Biochemist: What surface does the binder cover? The target is a GntR-type helix-turn-helix domain protein from Actinomycetes.

Target: MDIDIDPDSSTAPFDQLRLQIIEQVRSGQLIAGTKIPTVRALAVEVGLAPNTVAKAYRELGEQGVIETRGKQGTFIASGGDPIRAGAEKAATGYVHELRKLGVSDEEILGFVQSALRGAE

Starting 64-residue minibinder: DEELEEFLYKLFDRLYDAEDDSDFEYILSSAARELGIDYDYLEEQFDNFIIKGDNFVDYVKENL

Predicted starting complex, target first:
């Protein structure tokens, strides 16, 4: 897990930590089932206070990003990234509906690319 | 069981508020000695407390 806390940032360290873990999960850098360090171990590794890391882990657990597996430790949630799960469901629904309309796979992808160019 | 539960909630609340590593280590190691359990194991239970929230009591009974 690659964590880089900028002490000069206007973003609080616990938010930097939380957001970096979320981004690595979304990007696939941290895959479901990956074991992550204990609160204390990560705090020592990145130079943060234990309570800062604990706050980040609590919020990640509430968001369903991480889960405990009891004696085995703490892991990236298996299929439990709610953003990824929601994104997959939306994408599957989109493809299904457009295929019903007879839209080609190439055009299906093209419509997504057009929408991204129009979004700010 | 209620006495153990209350002790663990108070312990982990203290750990959650710890602002430096030496206070965290002291609190955790003292509790591990008092309970007669492995330090690393108790440290992992703190993380479970943080993440499991409302179901922590049932989890602790199963693991301690």
């Amino acid at each position: 897990m690659d964590i880089d806390i900028d002490p000069d940032s206007s973003t609080a360290p616990f938010d930097q930590l939380r957001l970096q873990i979320i981004e690595q999960v979304r990007s696939g850098q941290l895959i479901a089932g990956t074991k992550i360090p204990t609160v204390r171990a990560l705090a020592v590794e990145v130079g943060l206070a234990p309570n800062t890391v604990a706050k980040a882990y609590r919020e990640l657990g509430e968001q369903g990003v991480i889960e405990t597996r009891g004696k085995q430790g703490t892991f990236i949630a298996s299929g439990g990234d709610p953003i990824r799960a929601g994104a997959e469901k939306a994408a599957t629904g989109y493809v299904h509906e457009l295929r019903k309309l007879g839209v080609s796979d190439e055009e299906i992808l093209g419509f997504v690319q057009s929408a991204l160019r129009g979004a700010e | 069981d209620e006495e153990l539960e209350e002790f663990l909630y108070k312990l982990f609340d203290r750990l959650y508020d710890a602002e430096d590593d030496s206070d965290f280590e002291y609190i955790l190691s003292s509790a591990a000695r008092e309970l007669g359990i492995d330090y690393d194991y108790l440290e992992e239970q703190f993380d479970n407390f943080i993440i499991k929230g409302d179901n922590f009591v049932d989890y602790v009974k199963e693991n301690l």

Structural biologist: It covers two target helices, bearing V39 and R40 on one and N51, A54, Y57 and R58 on the other, plus a hairpin running from I66 to T74. All structures and outcomes here are computed, with none measured experimentally.

Biochemist: With the starting binder as the baseline, what do E25->P, E43->L and D47->Y do?

Structural biologist: Predicted affinity falls sharply, leaving no reliable pose. In the baseline, E25 lies against target R40, while E43 and D47 hydrogen-bond to target T38 and the V39 backbone, respectively. Losing three acids and putting proline in a helix could each hurt.

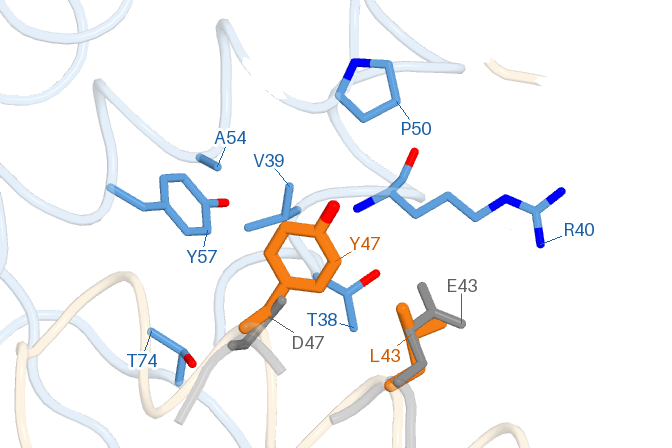
D47->Y and E43->L overlaid on the baseline pose near target T38, V39 and R40, with old side chains gray, new ones orange and target residues blue. Throughout, dashed lines are the polar contacts of just the one model drawn; the text counts only contacts that most of the models share.

Biochemist: And D47->E alone?

Structural biologist: It is predicted to destabilize the complex severely, and the binder cannot be placed confidently. D47 nestles against target T38 and V39. Glutamate keeps the charge, but its extra carbon probably overshoots the backbone hydrogen bond.

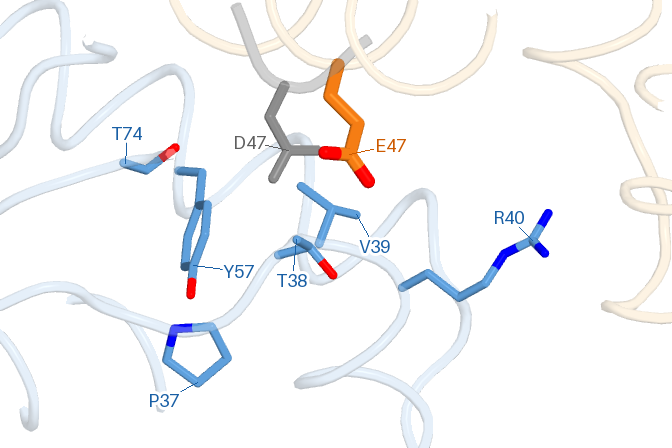
D47->E beside target T38, V39 and R40.

Biochemist: What about E19->Q with F49->K?

Structural biologist: Predicted binding is weaker, with an uncertain pose. Loop residue E19 only grazes target A49, P50 and N51, and F49 brushes target R58. A lysine might repel that arginine, but such light contacts settle little.

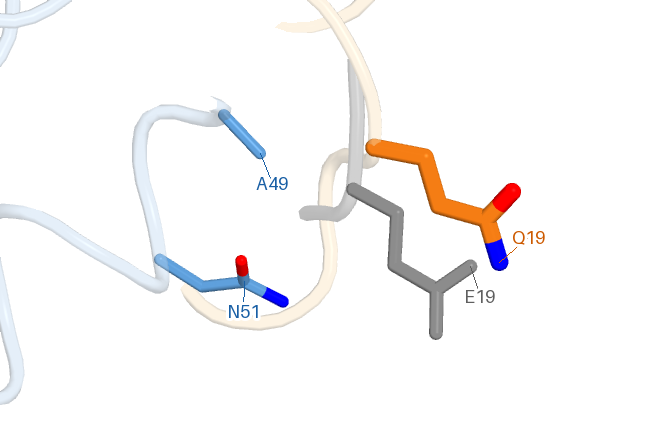
E19->Q near target A49 and N51.

Biochemist: Suppose E19->M comes with F24->Y?

Structural biologist: That variant comes out behind in the prediction, without a dependable pose. F24, on the binder's second helix, rests against target R40 and P50. An added hydroxyl may fit poorly there, though the methionine could also be responsible.

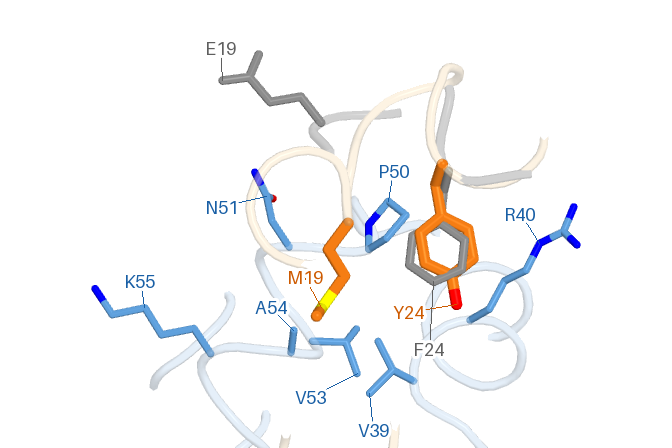
E19->M and F24->Y overlaid on the baseline pose near target R40, P50 and N51.

Biochemist: How does I50->F fare?

Structural biologist: Predicted binding is much weaker, and no convincing arrangement emerges. I50, on the binder's third helix, fits against target A54, Y57 and R58. A rigid ring is probably too bulky for that space.

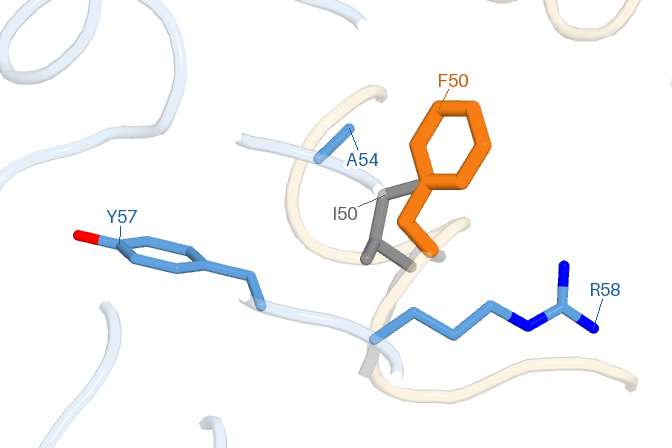
I50->F among target A54, Y57 and R58.

Biochemist: And E25->D?

Structural biologist: Predicted affinity rises. E25 simply lies against target R40, whereas D25 also forms a salt bridge with it. The shorter side chain seems to position its charge better in this setting. This becomes the baseline.

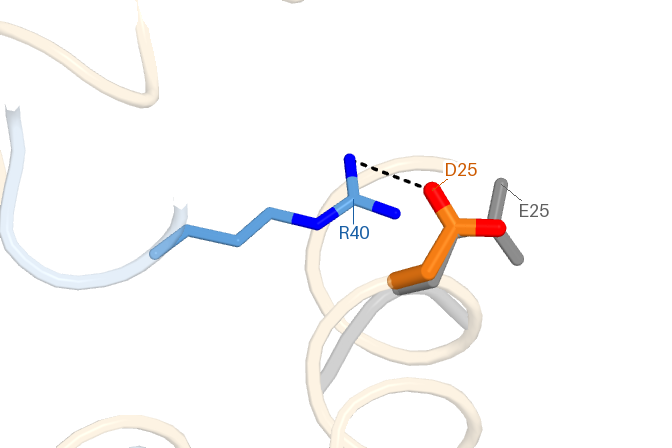
E25->D beside target R40.

Biochemist: What happens with E19->R, F24->I and I50->F?

Structural biologist: Predicted binding is greatly reduced, with no trustworthy pose. I50->F does similar damage alone, so we learn little about arginine at the interface's edge or about removing the ring that touches target R40 and P50.

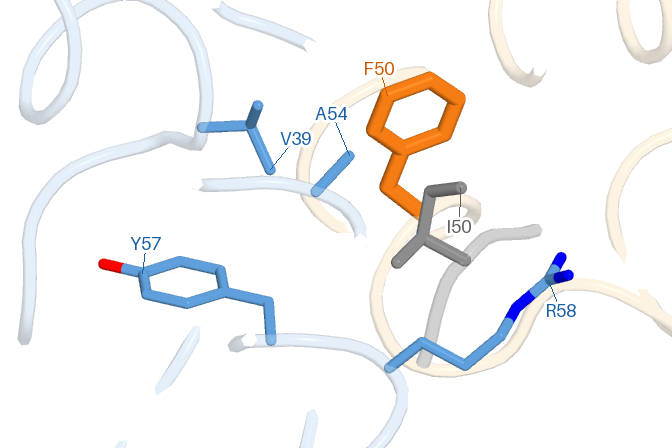
I50->F overlaid on the baseline pose near target V39, A54, Y57 and R58.

Biochemist: What of E2->N, R33->K and E44->L?

Structural biologist: Together they are predicted to stabilize the complex. E44 only skims target T38 and G73, while L44 leans on target K71, plausibly along its nonpolar stem. Binder A18 loses one of its hydrogen bonds to target N51. Positions 2 and 33 make no lasting contact, so leucine is the likeliest contributor, though it isn't isolated. All three carry forward.

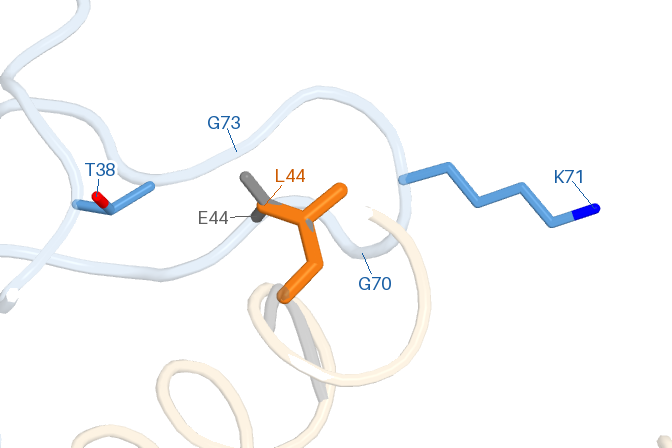
E44->L near target T38, K71 and G73.

Biochemist: Then Y39->F, K52->Q and G53->P?

Structural biologist: Predicted binding is essentially unchanged. K52 merely rests on target T68, while Q52 hydrogen-bonds to its side chain and backbone and touches target E67. However, F39 lacks the hydroxyl that bonds to target R40, and P53 stays clear of the target. Gain and loss may cancel, and the baseline stays.

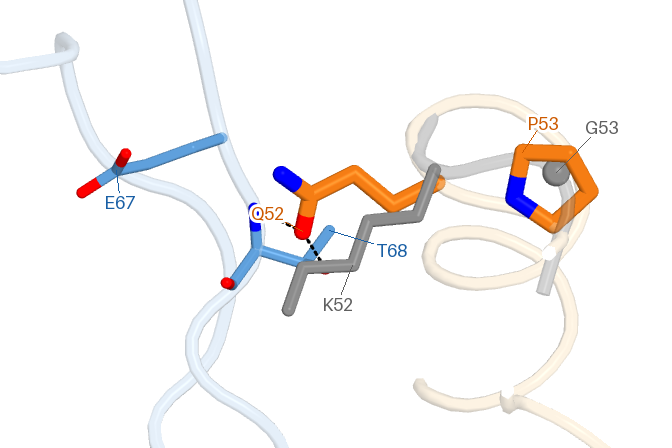
K52->Q and G53->P near target E67 and T68.

Biochemist: And G53->P with E6->K and N48->H?

Structural biologist: This variant comes out ahead in the prediction, although the contacts don't explain why. H48 still touches target T68 but lacks the hydrogen bond N48 makes, and binder K52 loosens its contact there. Neither K6 nor P53 engages the target, though proline might stiffen the binder's loop. All three join the baseline.

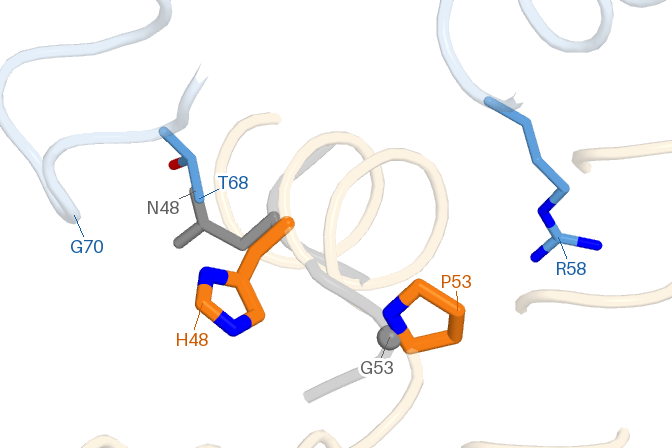
N48->H and G53->P with target R58, T68 and G70.

Biochemist: How about A18->G, I27->V and Y39->F?

Structural biologist: Predicted affinity falls. G18 still hydrogen-bonds to target N51, but no longer backbone to backbone, and binder D17 loses its bond to that residue. Target R40 loses both the Y39 hydrogen bond and the salt bridge from binder D21. Position 27 is off the interface, and new contacts elsewhere apparently don't compensate.

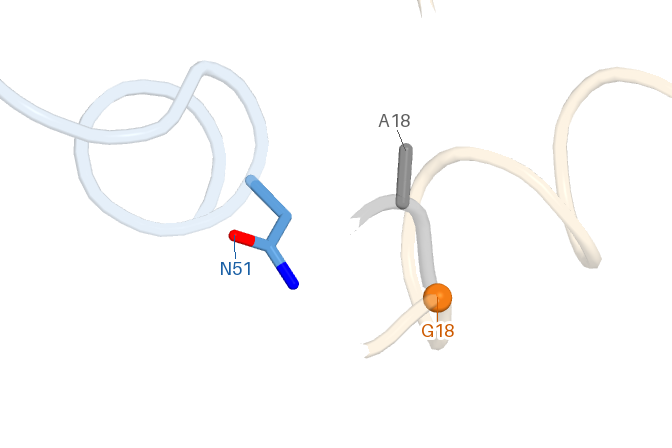
A18->G beside target N51, with the baseline binder overlaid on the variant's pose.

Biochemist: What does F7->Y do alongside K52->Q?

Structural biologist: Predicted binding is improved. K52 now hardly reaches target T68, whereas Q52 makes both hydrogen bonds to it and lies against target E67. An amide can donate and accept, which suits a strand's exposed edge. Position 7 makes no lasting contact, so glutamine probably drives the gain, though tyrosine may help. Both enter the baseline.

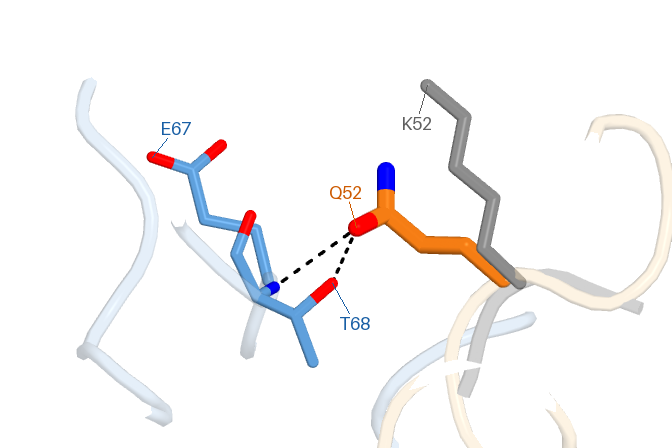
K52->Q beside target E67 and T68.

Biochemist: And E19->N with E43->S?

Structural biologist: They are predicted to destabilize the complex badly, leaving the pose unresolved. E19 is peripheral, but E43 touches and hydrogen-bonds to target T38, and serine is probably too short to do so. Still, every variant altering E19 falls behind in the prediction, so either swap could matter.

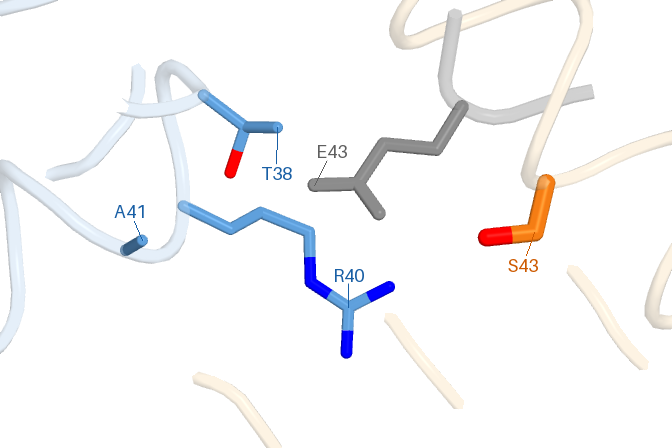
E43->S near target T38, R40 and A41.

Biochemist: What does A18->G do by itself?

Structural biologist: Predicted binding is reduced. Again the backbone-to-backbone bond with target N51 gives way to another hydrogen bond, while binder D17 loses its bond to N51 and binder D21 its salt bridge to target R40. This swap alone thus reproduces those losses, perhaps because glycine's flexibility lets the loop shift.

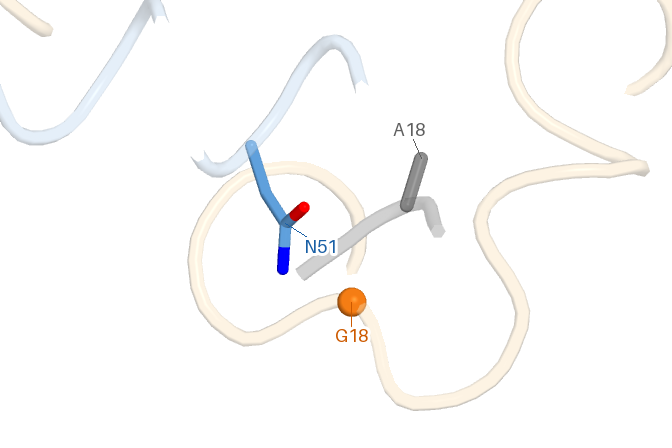
A18->G beside target N51.

Biochemist: And I50->A?

Structural biologist: Predicted affinity falls steeply, with no credible pose. Alanine presumably leaves a gap where isoleucine meets target A54, Y57 and R58. With phenylalanine also faring poorly, the site seems to need a particular size and shape.

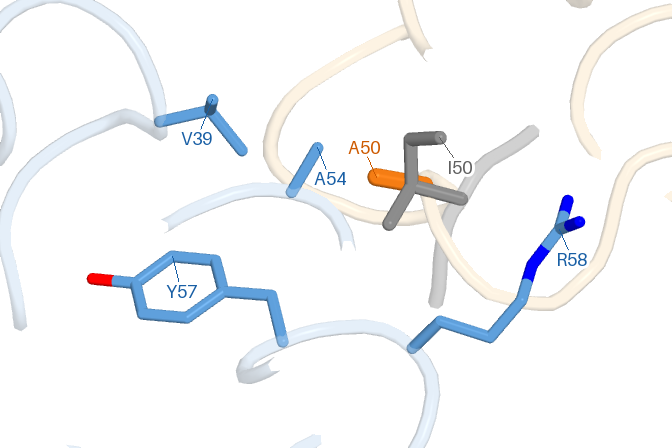
I50->A overlaid on the baseline pose near target A54, Y57 and R58.

Biochemist: What about D21->N, D25->E and Y39->F?

Structural biologist: Predicted binding stays about level. N21 gives up the salt bridge to target R40, instead touching target A43, V44 and P50 and hydrogen-bonding to the target's L48 backbone. F39 trades its hydrogen bond to R40 for packing. E25 keeps a salt bridge to that arginine here, and binder E43 adds another, which may offset the losses. The baseline stays.

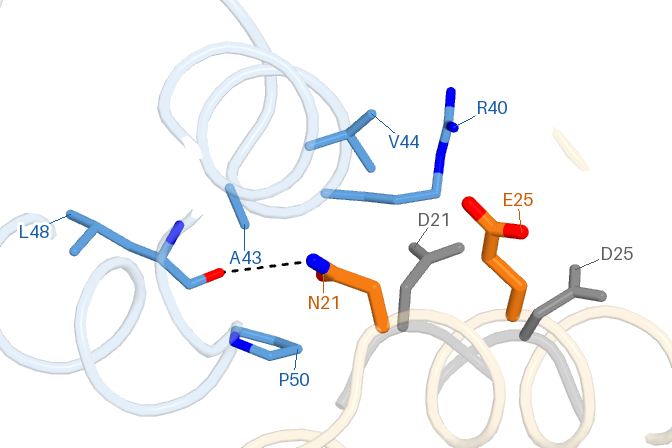
D21->N and D25->E near target R40, V44, L48 and P50.

Biochemist: Which design is best overall?

Structural biologist: The one carrying E2->N, E6->K, F7->Y, E25->D, R33->K, E44->L, N48->H, K52->Q and G53->P. Its predicted binding is far stronger than the starting binder's, with a confidently modelled interface in which H48 does hydrogen-bond to target T68.

Its sequence is: DNELEKYLYKLFDRLYDAEDDSDFDYILSSAAKELGIDYDYLELQFDHFIIQPDNFVDYVKENL

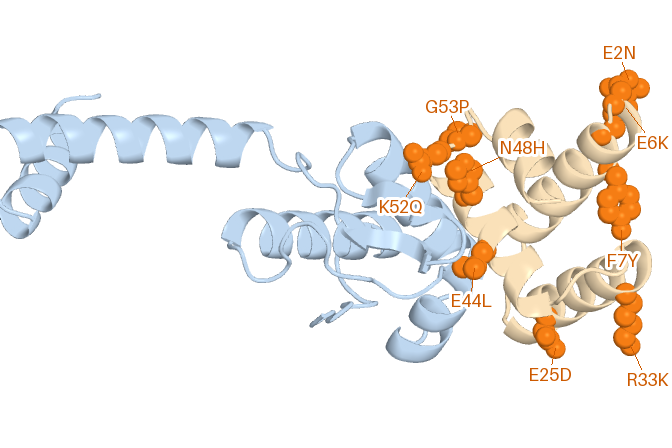
The whole final complex, target pale blue and binder pale orange, with side chains that differ from the start as orange spheres.

Biochemist: So what does this target want from a binder?

Structural biologist: The predictions most clearly favor aspartate at binder position 47 for the target's V39 backbone, isoleucine at 50 against target A54, Y57 and R58, and alanine over glycine at 18 beside target N51. They favor acids around target R40, notably D25, although the partners can be rearranged.

Less directly, they support binder E43 at target T38, F24 against target P50, L44 against target K71, and Q52 bonding to target T68. Binder Y16 and I51 supply further packing, but no variant changes them.

They argue against lengthening D47, enlarging or shrinking I50, loosening the loop at 18, or stripping several acids from the surface facing target T38 to R40.